Designing a minibinder against LolD

The target is the lipoprotein-releasing system ATP-binding protein LolD, from Pseudomonadota.

Target sequence: MSHLRLESVKRSIDGRIVLDDVSLSFVEGQSCAIIGSSGSGKSTLLNLIGLLDQPCRGRLILDGCDMTQANADQRAIARNRSLGFVFQSFNLLPRLSVLDNVALPLTYRGIRLASARQAAKAHLEKVRLAHRALNRPADLSGGQRQRVAIARALVTGPRILLADEPTGNLDGDTAQDIMGLLSSLNREQGRRGRSRLTRQGDRAGTPGGPASTARHCSSTPAHRTA

Starting binder sequence: MSIEERLRASIEAYKNGEISKEEFVERLYSIYNVMLFEYPELDSISEKAGEVAVDLDMDDATEEQKELALELAEEILEELDNR

The predicted pose of the binder on its target:
Amino acid sequence: MSHLRLESVKRSIDGRIVLDDVSLSFVEGQSCAIIGSSGSGKSTLLNLIGLLDQPCRGRLILDGCDMTQANADQRAIARNRSLGFVFQSFNLLPRLSVLDNVALPLTYRGIRLASARQAAKAHLEKVRLAHRALNRPADLSGGQRQRVAIARALVTGPRILLADEPTGNLDGDTAQDIMGLLSSLNREQGRRGRSRLTRQGDRAGTPGGPASTARHCSSTPAHRTA
Amino acid sequence: MSIEERLRASIEAYKNGEISKEEFVERLYSIYNVMLFEYPELDSISEKAGEVAVDLDMDDATEEQKELALELAEEILEELDNR
């Protein structure tokens, strides 16, 4: 039974406390999306959850394993098996085709490129971009690049989907389309378990002032369906 | 051994015939997966490593395509040397 827990996590950057005593957990068998805005401590939280950073204090438990002290190889394996990432900046490889960008996480598992491409094509169909499979990221709009990044994040079948401002570089209409897509794909992925949206409260962020808004996943465990 | 040393050693082992194409590709995917998330300052090098791996992993890669992938691997070595 797999799950993710943060236990009393603290993270300081450049002498400032960015996260202080943060605890959260994801129930096993769920697909989750963590969504937030730029310019706050939210990205630091997502990086910790995503095994891209290590807490100064506290523990991070993934699938019952304490990953707090994991080395880079152990984190890379765990990320590939359990986590999907959607970043504000897309992080697509510019020389690879759209298809190969989506296929790449499967090749880390030793799946042959031809088979990885077949799975990638199916995920591109889910995001309505199969017709662009042979294009390069530079040929795409921001919304289209984000659809590719979403397909890439989901191609491995992750139990946890991490999204850091997936619409922050997009106009309002495109942003709404992307959020609708994420909601739809979360419902489909719930076939492996119950889908739940998890939101961290914003006590870890900086309240007030102009322009700083953190979006977090939160959960209310109300219903579980078999 | 640092991720840069692992990458250099893998390229040199493949160039010297010490490992097969399949083993080289597997090492590149592993190294790239670590670099992508853990070493963002190496983004140019990691992108090239991923491209070399994909180019060599293609079932229908011609000898010309394999030679171009090796040229890209040499570019990686040059960038590592300039660090």
């Amino acid at each position: 039974m797999s799950h993710l827990r943060l236990e009393s996590v603290k993270r300081s950057i450049d002498g400032r406390i960015v996260l202080d005593d943060v605890s959260l957990s994801f129930v096993e068998g769920q697909s989750c999306a963590i969504i937030g805005s730029s310019g706050s401590g939210k990205s630091t939280l997502l990086n910790l959850i995503g095994l891209l950073d290590q807490p100064c204090r506290g523990r991070l438990i993934l699938d019952g394993c304490d990953m707090t002290q994991a080395n880079a190889d152990q984190r890379a394996i765990a990320r590939n098996r359990s986590l999907g990432f959607v970043f504000q900046s897309f992080n697509l490889l510019p020389r690879l085709s759209v298809l190969d960008n989506v296929a790449l996480p499967l090749t880390y598992r030793g799946i042959r490129l031809a088979s990885a491409r077949q799975a990638a094509k199916a995920h591109l169909e889910k995001v309505r971009l199969a017709h662009r499979a042979l294009n390069r990221p530079a040929d795409l709009s921001g919304g289209q690049r984000q659809r590719v990044a979403i397909a890439r994040a989901l191609v491995t079948g992750p139990r946890i989907l991490l999204a850091d401002e997936p619409t922050g570089n997009l106009d309002g209409d495109t942003a709404q389309d992307i959020m609708g897509l994420l909601s739809s794909l979360n419902r489909e992925q719930g076939r492996r378990g119950r889908s739940r949206l998890t939101r961290q409260g914003d006590r870890a962020g900086t309240p007030g002032g102009p322009a700083s808004t953190a979006r977090h996943c939160s959960s209310t465990p109300a219903h579980r369906t078999a | 051994m640092s991720i840069e040393e692992r990458l250099r050693a893998s390229i040199e082992a493949y160039k010297n015939g010490e490992i097969s194409k399949e083993e080289f590709v597997e090492r590149l995917y592993s190294i790239y997966n670590v670099m992508l998330f853990e070493y963002p300052e190496l983004d140019s090098i990691s992108e090239k490593a991923g491209e070399v791996a994909v180019d060599l992993d293609m079932d229908d890669a011609t000898e010309e395509q394999k030679e171009l992938a090796l040229e890209l691997a040499e570019e990686i070595l040059e960038e590592l040397d300039n660090r």

The structures and binding effects that follow may be plausible, but all are computed and none is measured.

1. What happens if the starting binder receives Val34Glu in helix 2 and Asp59Gly in a loop? Prediction: the pair destabilizes the complex, so the start remains the running best. Val34 originally rests against the target's Ala72, and Asp59 forms a salt bridge with its Arg112. The mutant cannot be placed reliably. A charge at a nonpolar contact could be responsible, as could the removal of an ion pair.

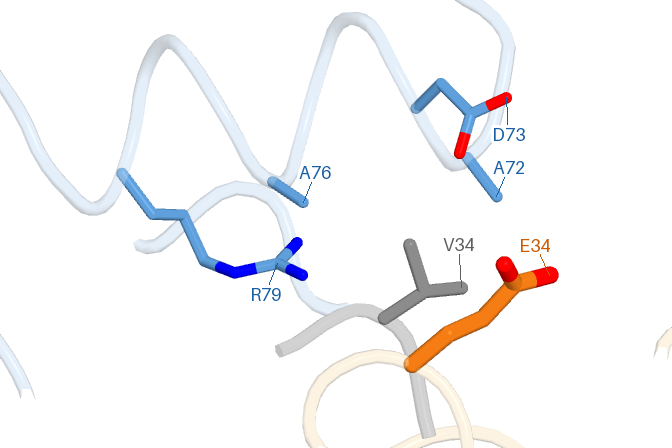
Val34Glu is overlaid on the earlier pose near target Ala72, Asp73, Ala76 and Arg79, with the old side chain gray, the new one orange and target residues blue. The close-ups each come from a single predicted structure, whose polar contacts are dashed; the discussion ignores those that don't recur across predictions.

2. How does the binder fare with Arg6Thr in helix 1 and Leu36Val in helix 2? Prediction: the complex is destabilized, and neither substitution is kept. Arg6 pairs with the target's Asp73, while Leu36 only grazes its Tyr108. Threonine cannot form that salt bridge, which may be the cost, but two changes and no dependable structure leave the cause open.

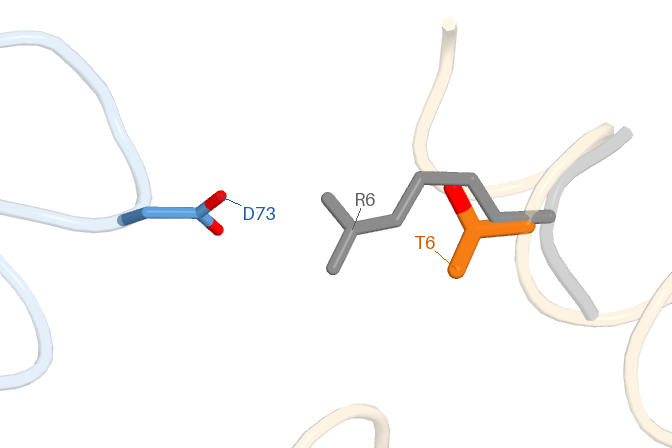
Arg6Thr is shown with target Asp73.

3. What follows from Phe37Val in helix 2 together with Asp59Val in the loop? Prediction: stability is about the same, and the running best stands. Phe37 lies against the target's Leu52, Arg79, Phe85 and Phe87, and Asp59 pairs with its Arg112. The mutant sits differently, with Val37 against target Arg199 and Val59 against target Tyr108, so the tie says little about whether valine suits either original site.

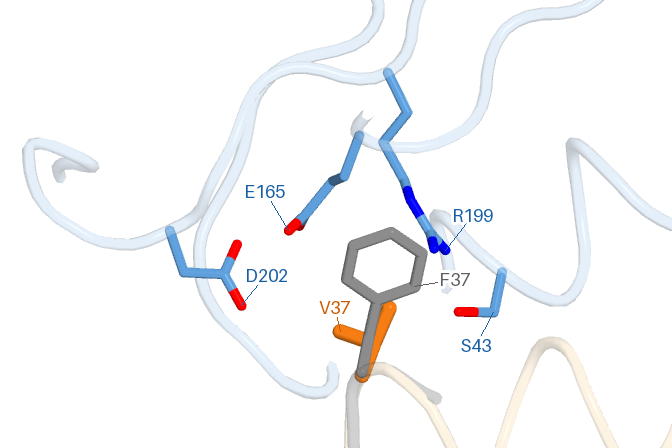
Phe37Val appears near target Ser43, Glu165, Arg199 and Asp202, with the old binder overlaid on the new pose.

4. What does Asn33Met do on its own in helix 2? Prediction: it leaves stability essentially unchanged and is not carried forward. Asn33 hydrogen-bonds to the backbone of the target's Ala76 and touches its Tyr108. Methionine keeps only the tyrosine contact, which the binder's Ser30 also gains and its Tyr32 loses. The hydrogen bond seems dispensable, or else its loss is offset.

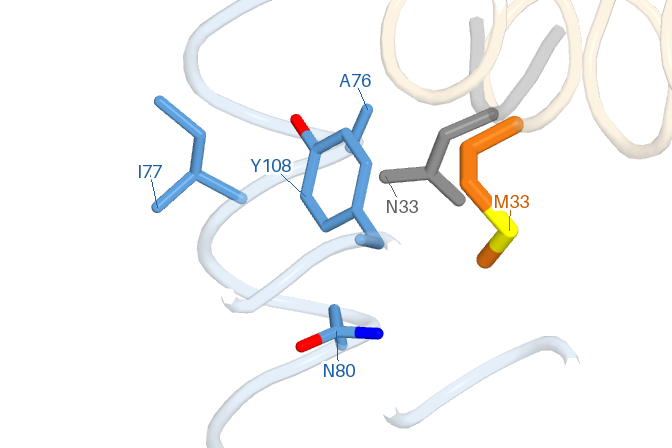
Asn33Met is shown among target Ala76, Ile77, Asn80 and Tyr108.

5. What about Glu38Gln in helix 2 combined with Asp57Met in helix 3? Prediction: this mutant destabilizes the complex and is set aside. Glu38 touches the target's Ala72 and forms salt bridges with its Arg75 and Arg79, while Asp57 lies against its Leu113. Both substitutions remove negative charge near an arginine-rich surface, but with no trustworthy model of the mutant, neither can be singled out.

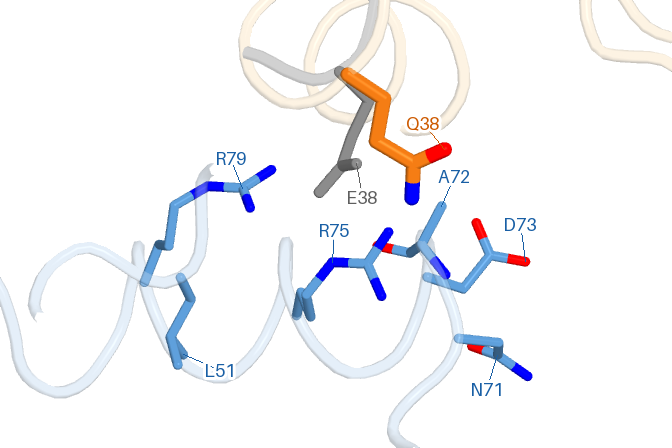
Glu38Gln is overlaid on the earlier pose near target Ala72, Arg75 and Arg79.

6. Suppose we make Phe37Glu in helix 2 and Leu72Asp in helix 4: what then? Prediction: together they destabilize the complex, and both are dropped. Phe37 occupies the largely hydrophobic patch around the target's Leu52, Phe85 and Phe87, whereas binder Leu72 just brushes target Arg95. The new contacts are uncertain. A carboxylate probably suits that patch poorly, though replacing the leucine might also disturb the binder's fold.

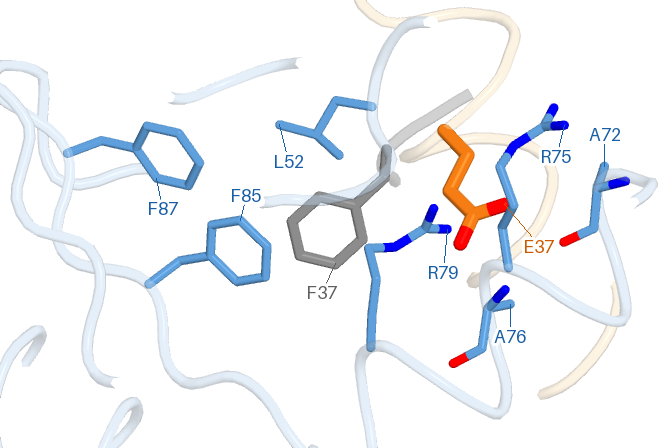
Phe37Glu is overlaid on the earlier pose beside target Leu52, Arg79, Phe85 and Phe87.

7. What is the effect of Glu38Asp, which shortens an acid in helix 2? Prediction: there is no appreciable change in stability, and glutamate stays. Aspartate gives up the contact with the target's Ala72 and the salt bridges to its Arg75 and Arg79, and only skims its Leu52. These contacts do not explain the tie, which cautions against treating the bridges as essential.

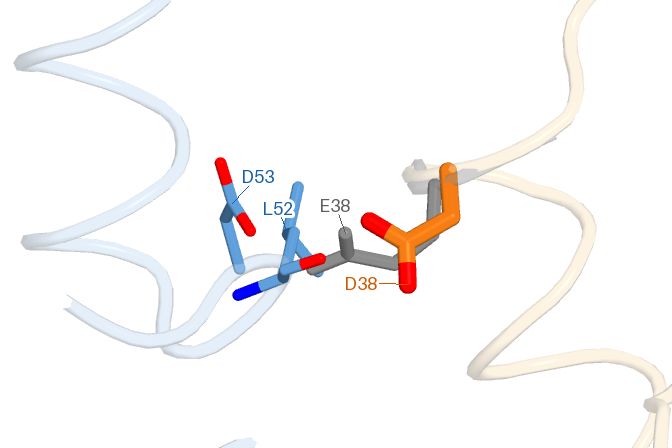
Glu38Asp appears near target Leu52 and Asp53, with the old binder overlaid on the new pose.

8. How does the complex respond to Val54Ser in the binder's helix 3? Prediction: it is destabilized, so valine is retained. Val54 nestles against Leu96 in a target loop. No reliable arrangement emerges for the mutant, but a smaller, polar serine would plausibly cover that leucine less well.

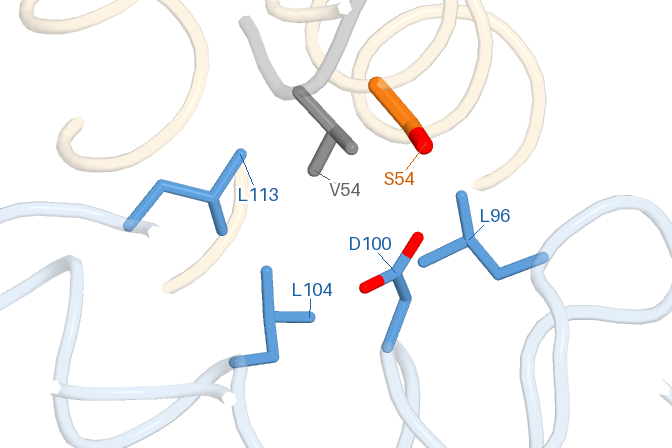
Val54Ser is shown with target Leu96, Asp100, Leu104 and Leu113.

9. What if two charges are reversed, through Arg6Asp in helix 1 and Glu51Arg in helix 3? Prediction: the reversals destabilize the complex and are not kept. Arg6 pairs with the target's Asp73, while Glu51 pairs with its Arg95 and touches its Leu96. The mutant's placement is unresolved, but in the old arrangement both attractions would become repulsions, and either might account for the result.

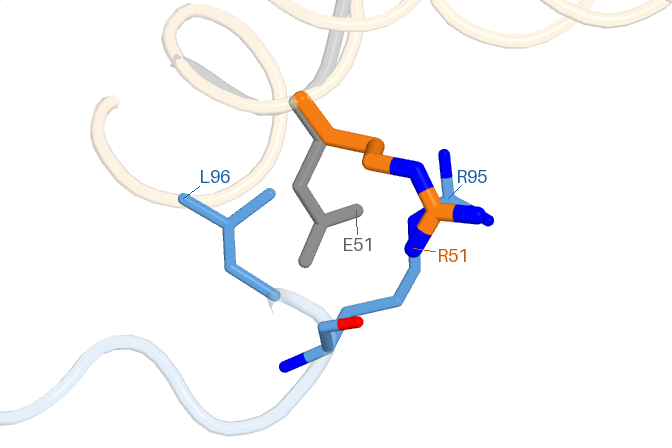
Glu51Arg is overlaid on the earlier pose next to target Arg95 and Leu96.

10. What does Asn33Ser do in helix 2? Prediction: it strongly stabilizes the complex, and this mutant becomes the running best. Serine keeps the contact with the target's Tyr108 and loses the hydrogen bond to its Ala76 backbone, so no new contact explains the gain. Since the larger methionine brings no benefit, one reasonable inference is that a small side chain lets helix 2 settle more comfortably against the target.

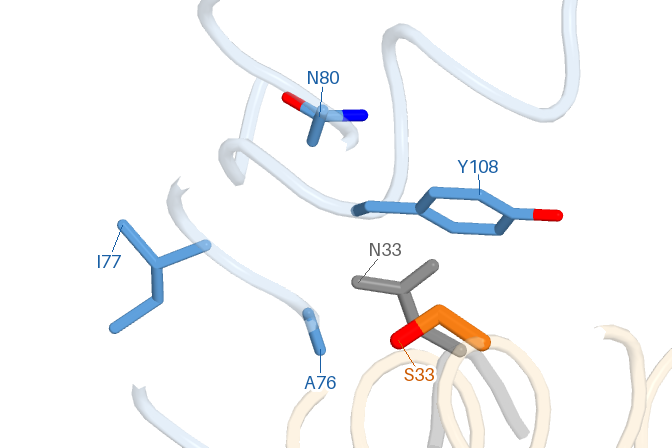
Asn33Ser is shown among target Ala76, Ile77, Asn80 and Tyr108.

11. With binder Ser33 in place, what comes of Val54Arg in helix 3? Prediction: the complex is strongly destabilized, and valine stays. A long, charged side chain replaces the compact partner of the target's Leu96, and the mutant finds no convincing position. Crowding or repulsion from target Arg95 may contribute. Taken with the serine result, this suggests a preference for a modest hydrophobic group.

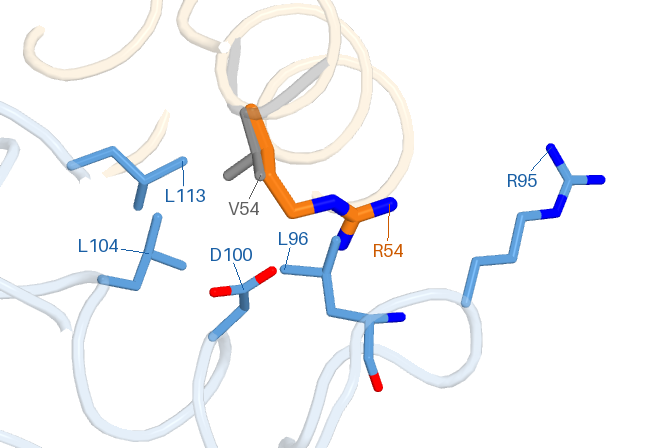
Val54Arg is overlaid on the earlier pose near target Arg95, Leu96, Asp100 and Leu104.

12. Where do Leu36Glu in helix 2 and Glu47Asp in helix 3 take us? Prediction: they stabilize the complex by a wide margin, and both join the running best. Leu36 makes only glancing contact with the target's Asn91 and Tyr108, whereas Glu36 lies against that tyrosine and hydrogen-bonds to it. Binder residue 47 touches target Leu93 before and after. The new hydrogen bond is an appealing explanation, since a carboxylate readily accepts one from a tyrosine hydroxyl, but neither substitution is tested alone.

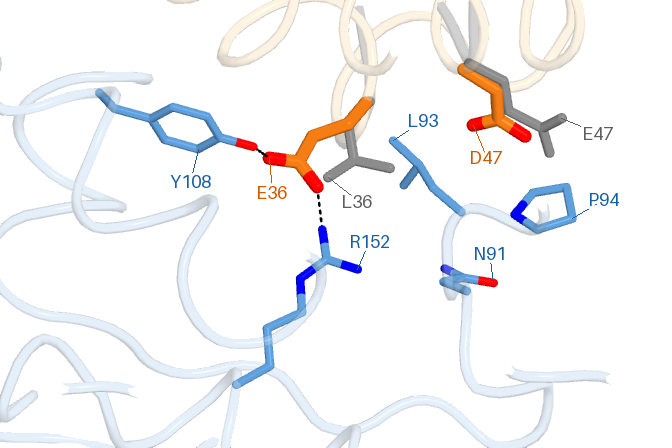
Glu47Asp and Leu36Glu are shown with target Asn91, Leu93, Pro94, Tyr108 and Arg152.

13. What happens when Glu51Gln turns an acid in helix 3 into an amide? Prediction: the substitution destabilizes the complex and is discarded. Glu51 contacts the target's Leu93, Arg95 and Leu96 and hydrogen-bonds to the Arg95 backbone. Glutamine loses the Leu93 contact and bonds to the Leu96 backbone instead. The two side chains are similar in size, so negative charge beside the arginine probably matters.

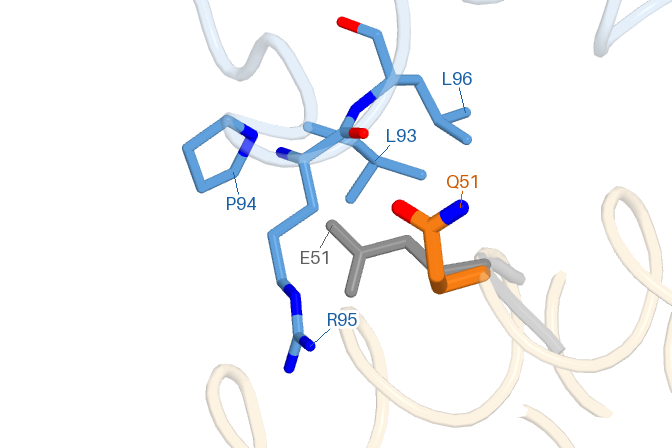
Glu51Gln is shown beside target Leu93, Pro94, Arg95 and Leu96.

14. How do Asp43Gln and Asp55Phe, both in helix 3, compare with the running best? Prediction: the complex is stabilized, and both are carried forward. Neither aspartate has a persistent target contact at this stage, nor does Gln43. Phe55, however, lies against the target's Arg95 and Leu96. Elsewhere, binder Met58 meets target Leu113 and binder Asp60 pairs with target Arg117, although binder Lys48 approaches the like-charged Arg95. An aromatic ring suits both arginine and leucine, making Phe55 a likely contributor, but its share is not isolated.

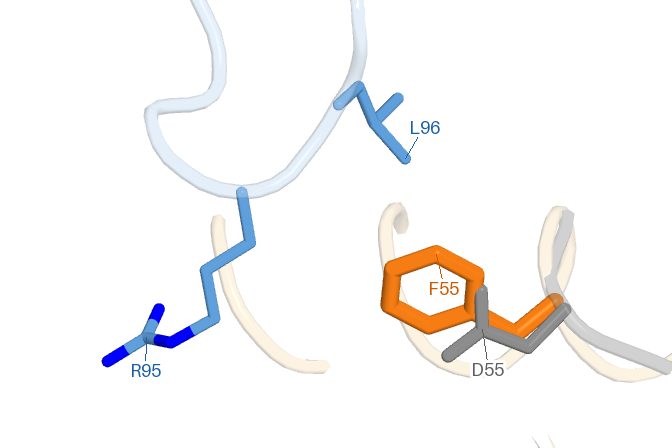
Asp55Phe is shown with target Arg95 and Leu96.

15. What if Ser33Gly removes a side chain from helix 2 altogether? Prediction: stability holds about level, and serine remains. Serine's contact with the target's Tyr108 gives way to a hydrogen bond from the glycine backbone to target Arg79. This fits the idea that smallness matters more here than the hydroxyl does.

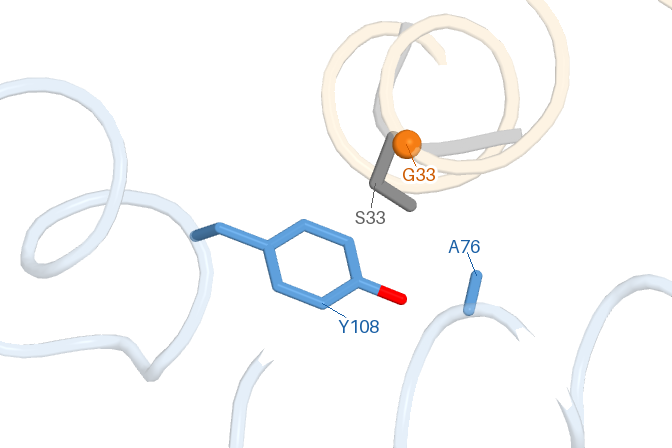
Ser33Gly is shown near target Ala76 and Tyr108.

16. And what of Leu68Phe in helix 4? Prediction: the complex is about as stable as before, so the running best is unchanged. Leucine scarcely reaches the target's Arg95, while phenylalanine rests against it, as does binder Lys48 in this mutant. Meanwhile, the salt bridge from binder Asp60 to target Arg117 disappears, so the gains and the loss may cancel.

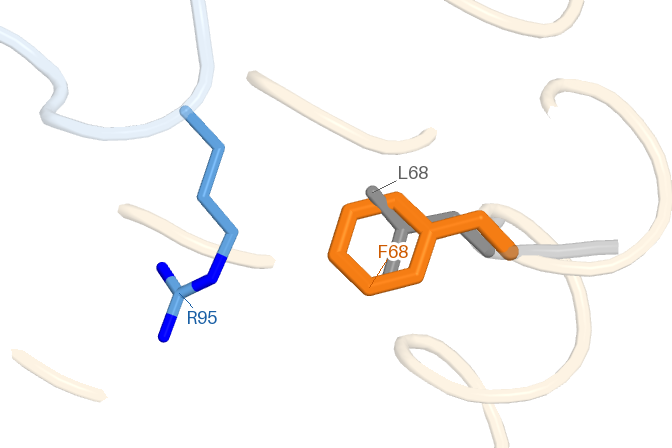
Leu68Phe is shown with target Arg95.

17. What results from pairing Val34Ser with Phe37Ile in helix 2? Prediction: the combination destabilizes the complex and is not adopted. Ser34 loses valine's contact with the target's Ala72 and only brushes its Ala76 and Arg79. Ile37 still meets target Leu52, Arg79 and Phe85, but misses Phe87. Binder Met58 also leaves target Leu113, while binder Lys48 is no longer close to target Arg95. Reduced hydrophobic contact is a plausible cause, though it cannot be assigned to one substitution.

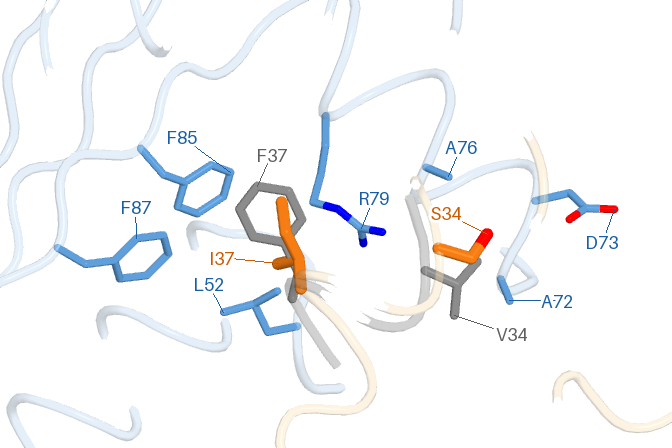
Phe37Ile and Val34Ser are shown with target Leu52, Ala72, Ala76, Arg79, Phe85 and Phe87.

The overall best is mutant 14, which carries Asn33Ser, Leu36Glu, Asp43Gln, Glu47Asp and Asp55Phe. It is predicted to form a far more stable complex than the starting binder does.

Its sequence: MSIEERLRASIEAYKNGEISKEEFVERLYSIYSVMEFEYPELQSISDKAGEVAVFLDMDDATEEQKELALELAEEILEELDNR

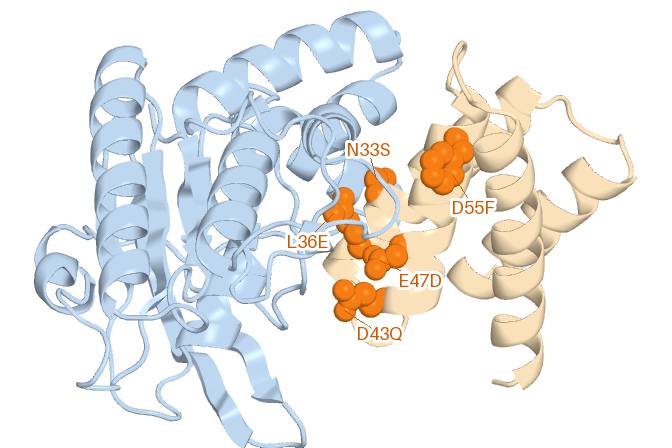
The whole final complex is shown with the target pale blue, the binder pale orange and the side chains that differ from the start as orange spheres.

What, then, does LolD want from a binder? Along helix 2, the predictions favor a small residue at position 33, facing the target's Tyr108: serine gives the clearest gain from a single substitution, and glycine does about as well. They also favor Glu36, judged together with Asp47 in helix 3, and in the final model this glutamate pairs with target Arg152. Hydrophobic contact comes from Val34 against target Ala72 and Phe37 against target Leu52, Phe85 and Phe87, though both are varied only in double mutants. The binder's Tyr29 and Tyr32 cover target Leu104 but are untested.

Along helix 3, the predictions favor an acid at 51, a compact hydrophobic residue at 54 and, with less certainty, an aromatic ring at 55, all gathered around the target loop bearing Arg95 and Leu96. Keeping binder Arg6 opposite target Asp73 also looks prudent, again on evidence from double mutants.

The predictions argue against serine or arginine at 54, removing the charge at 51, reversing charges across salt bridges, and trimming the hydrophobic side chains at 34 and 37 together. They reward side chains whose size and charge fit the local surface, and an added contact alone need not improve predicted binding.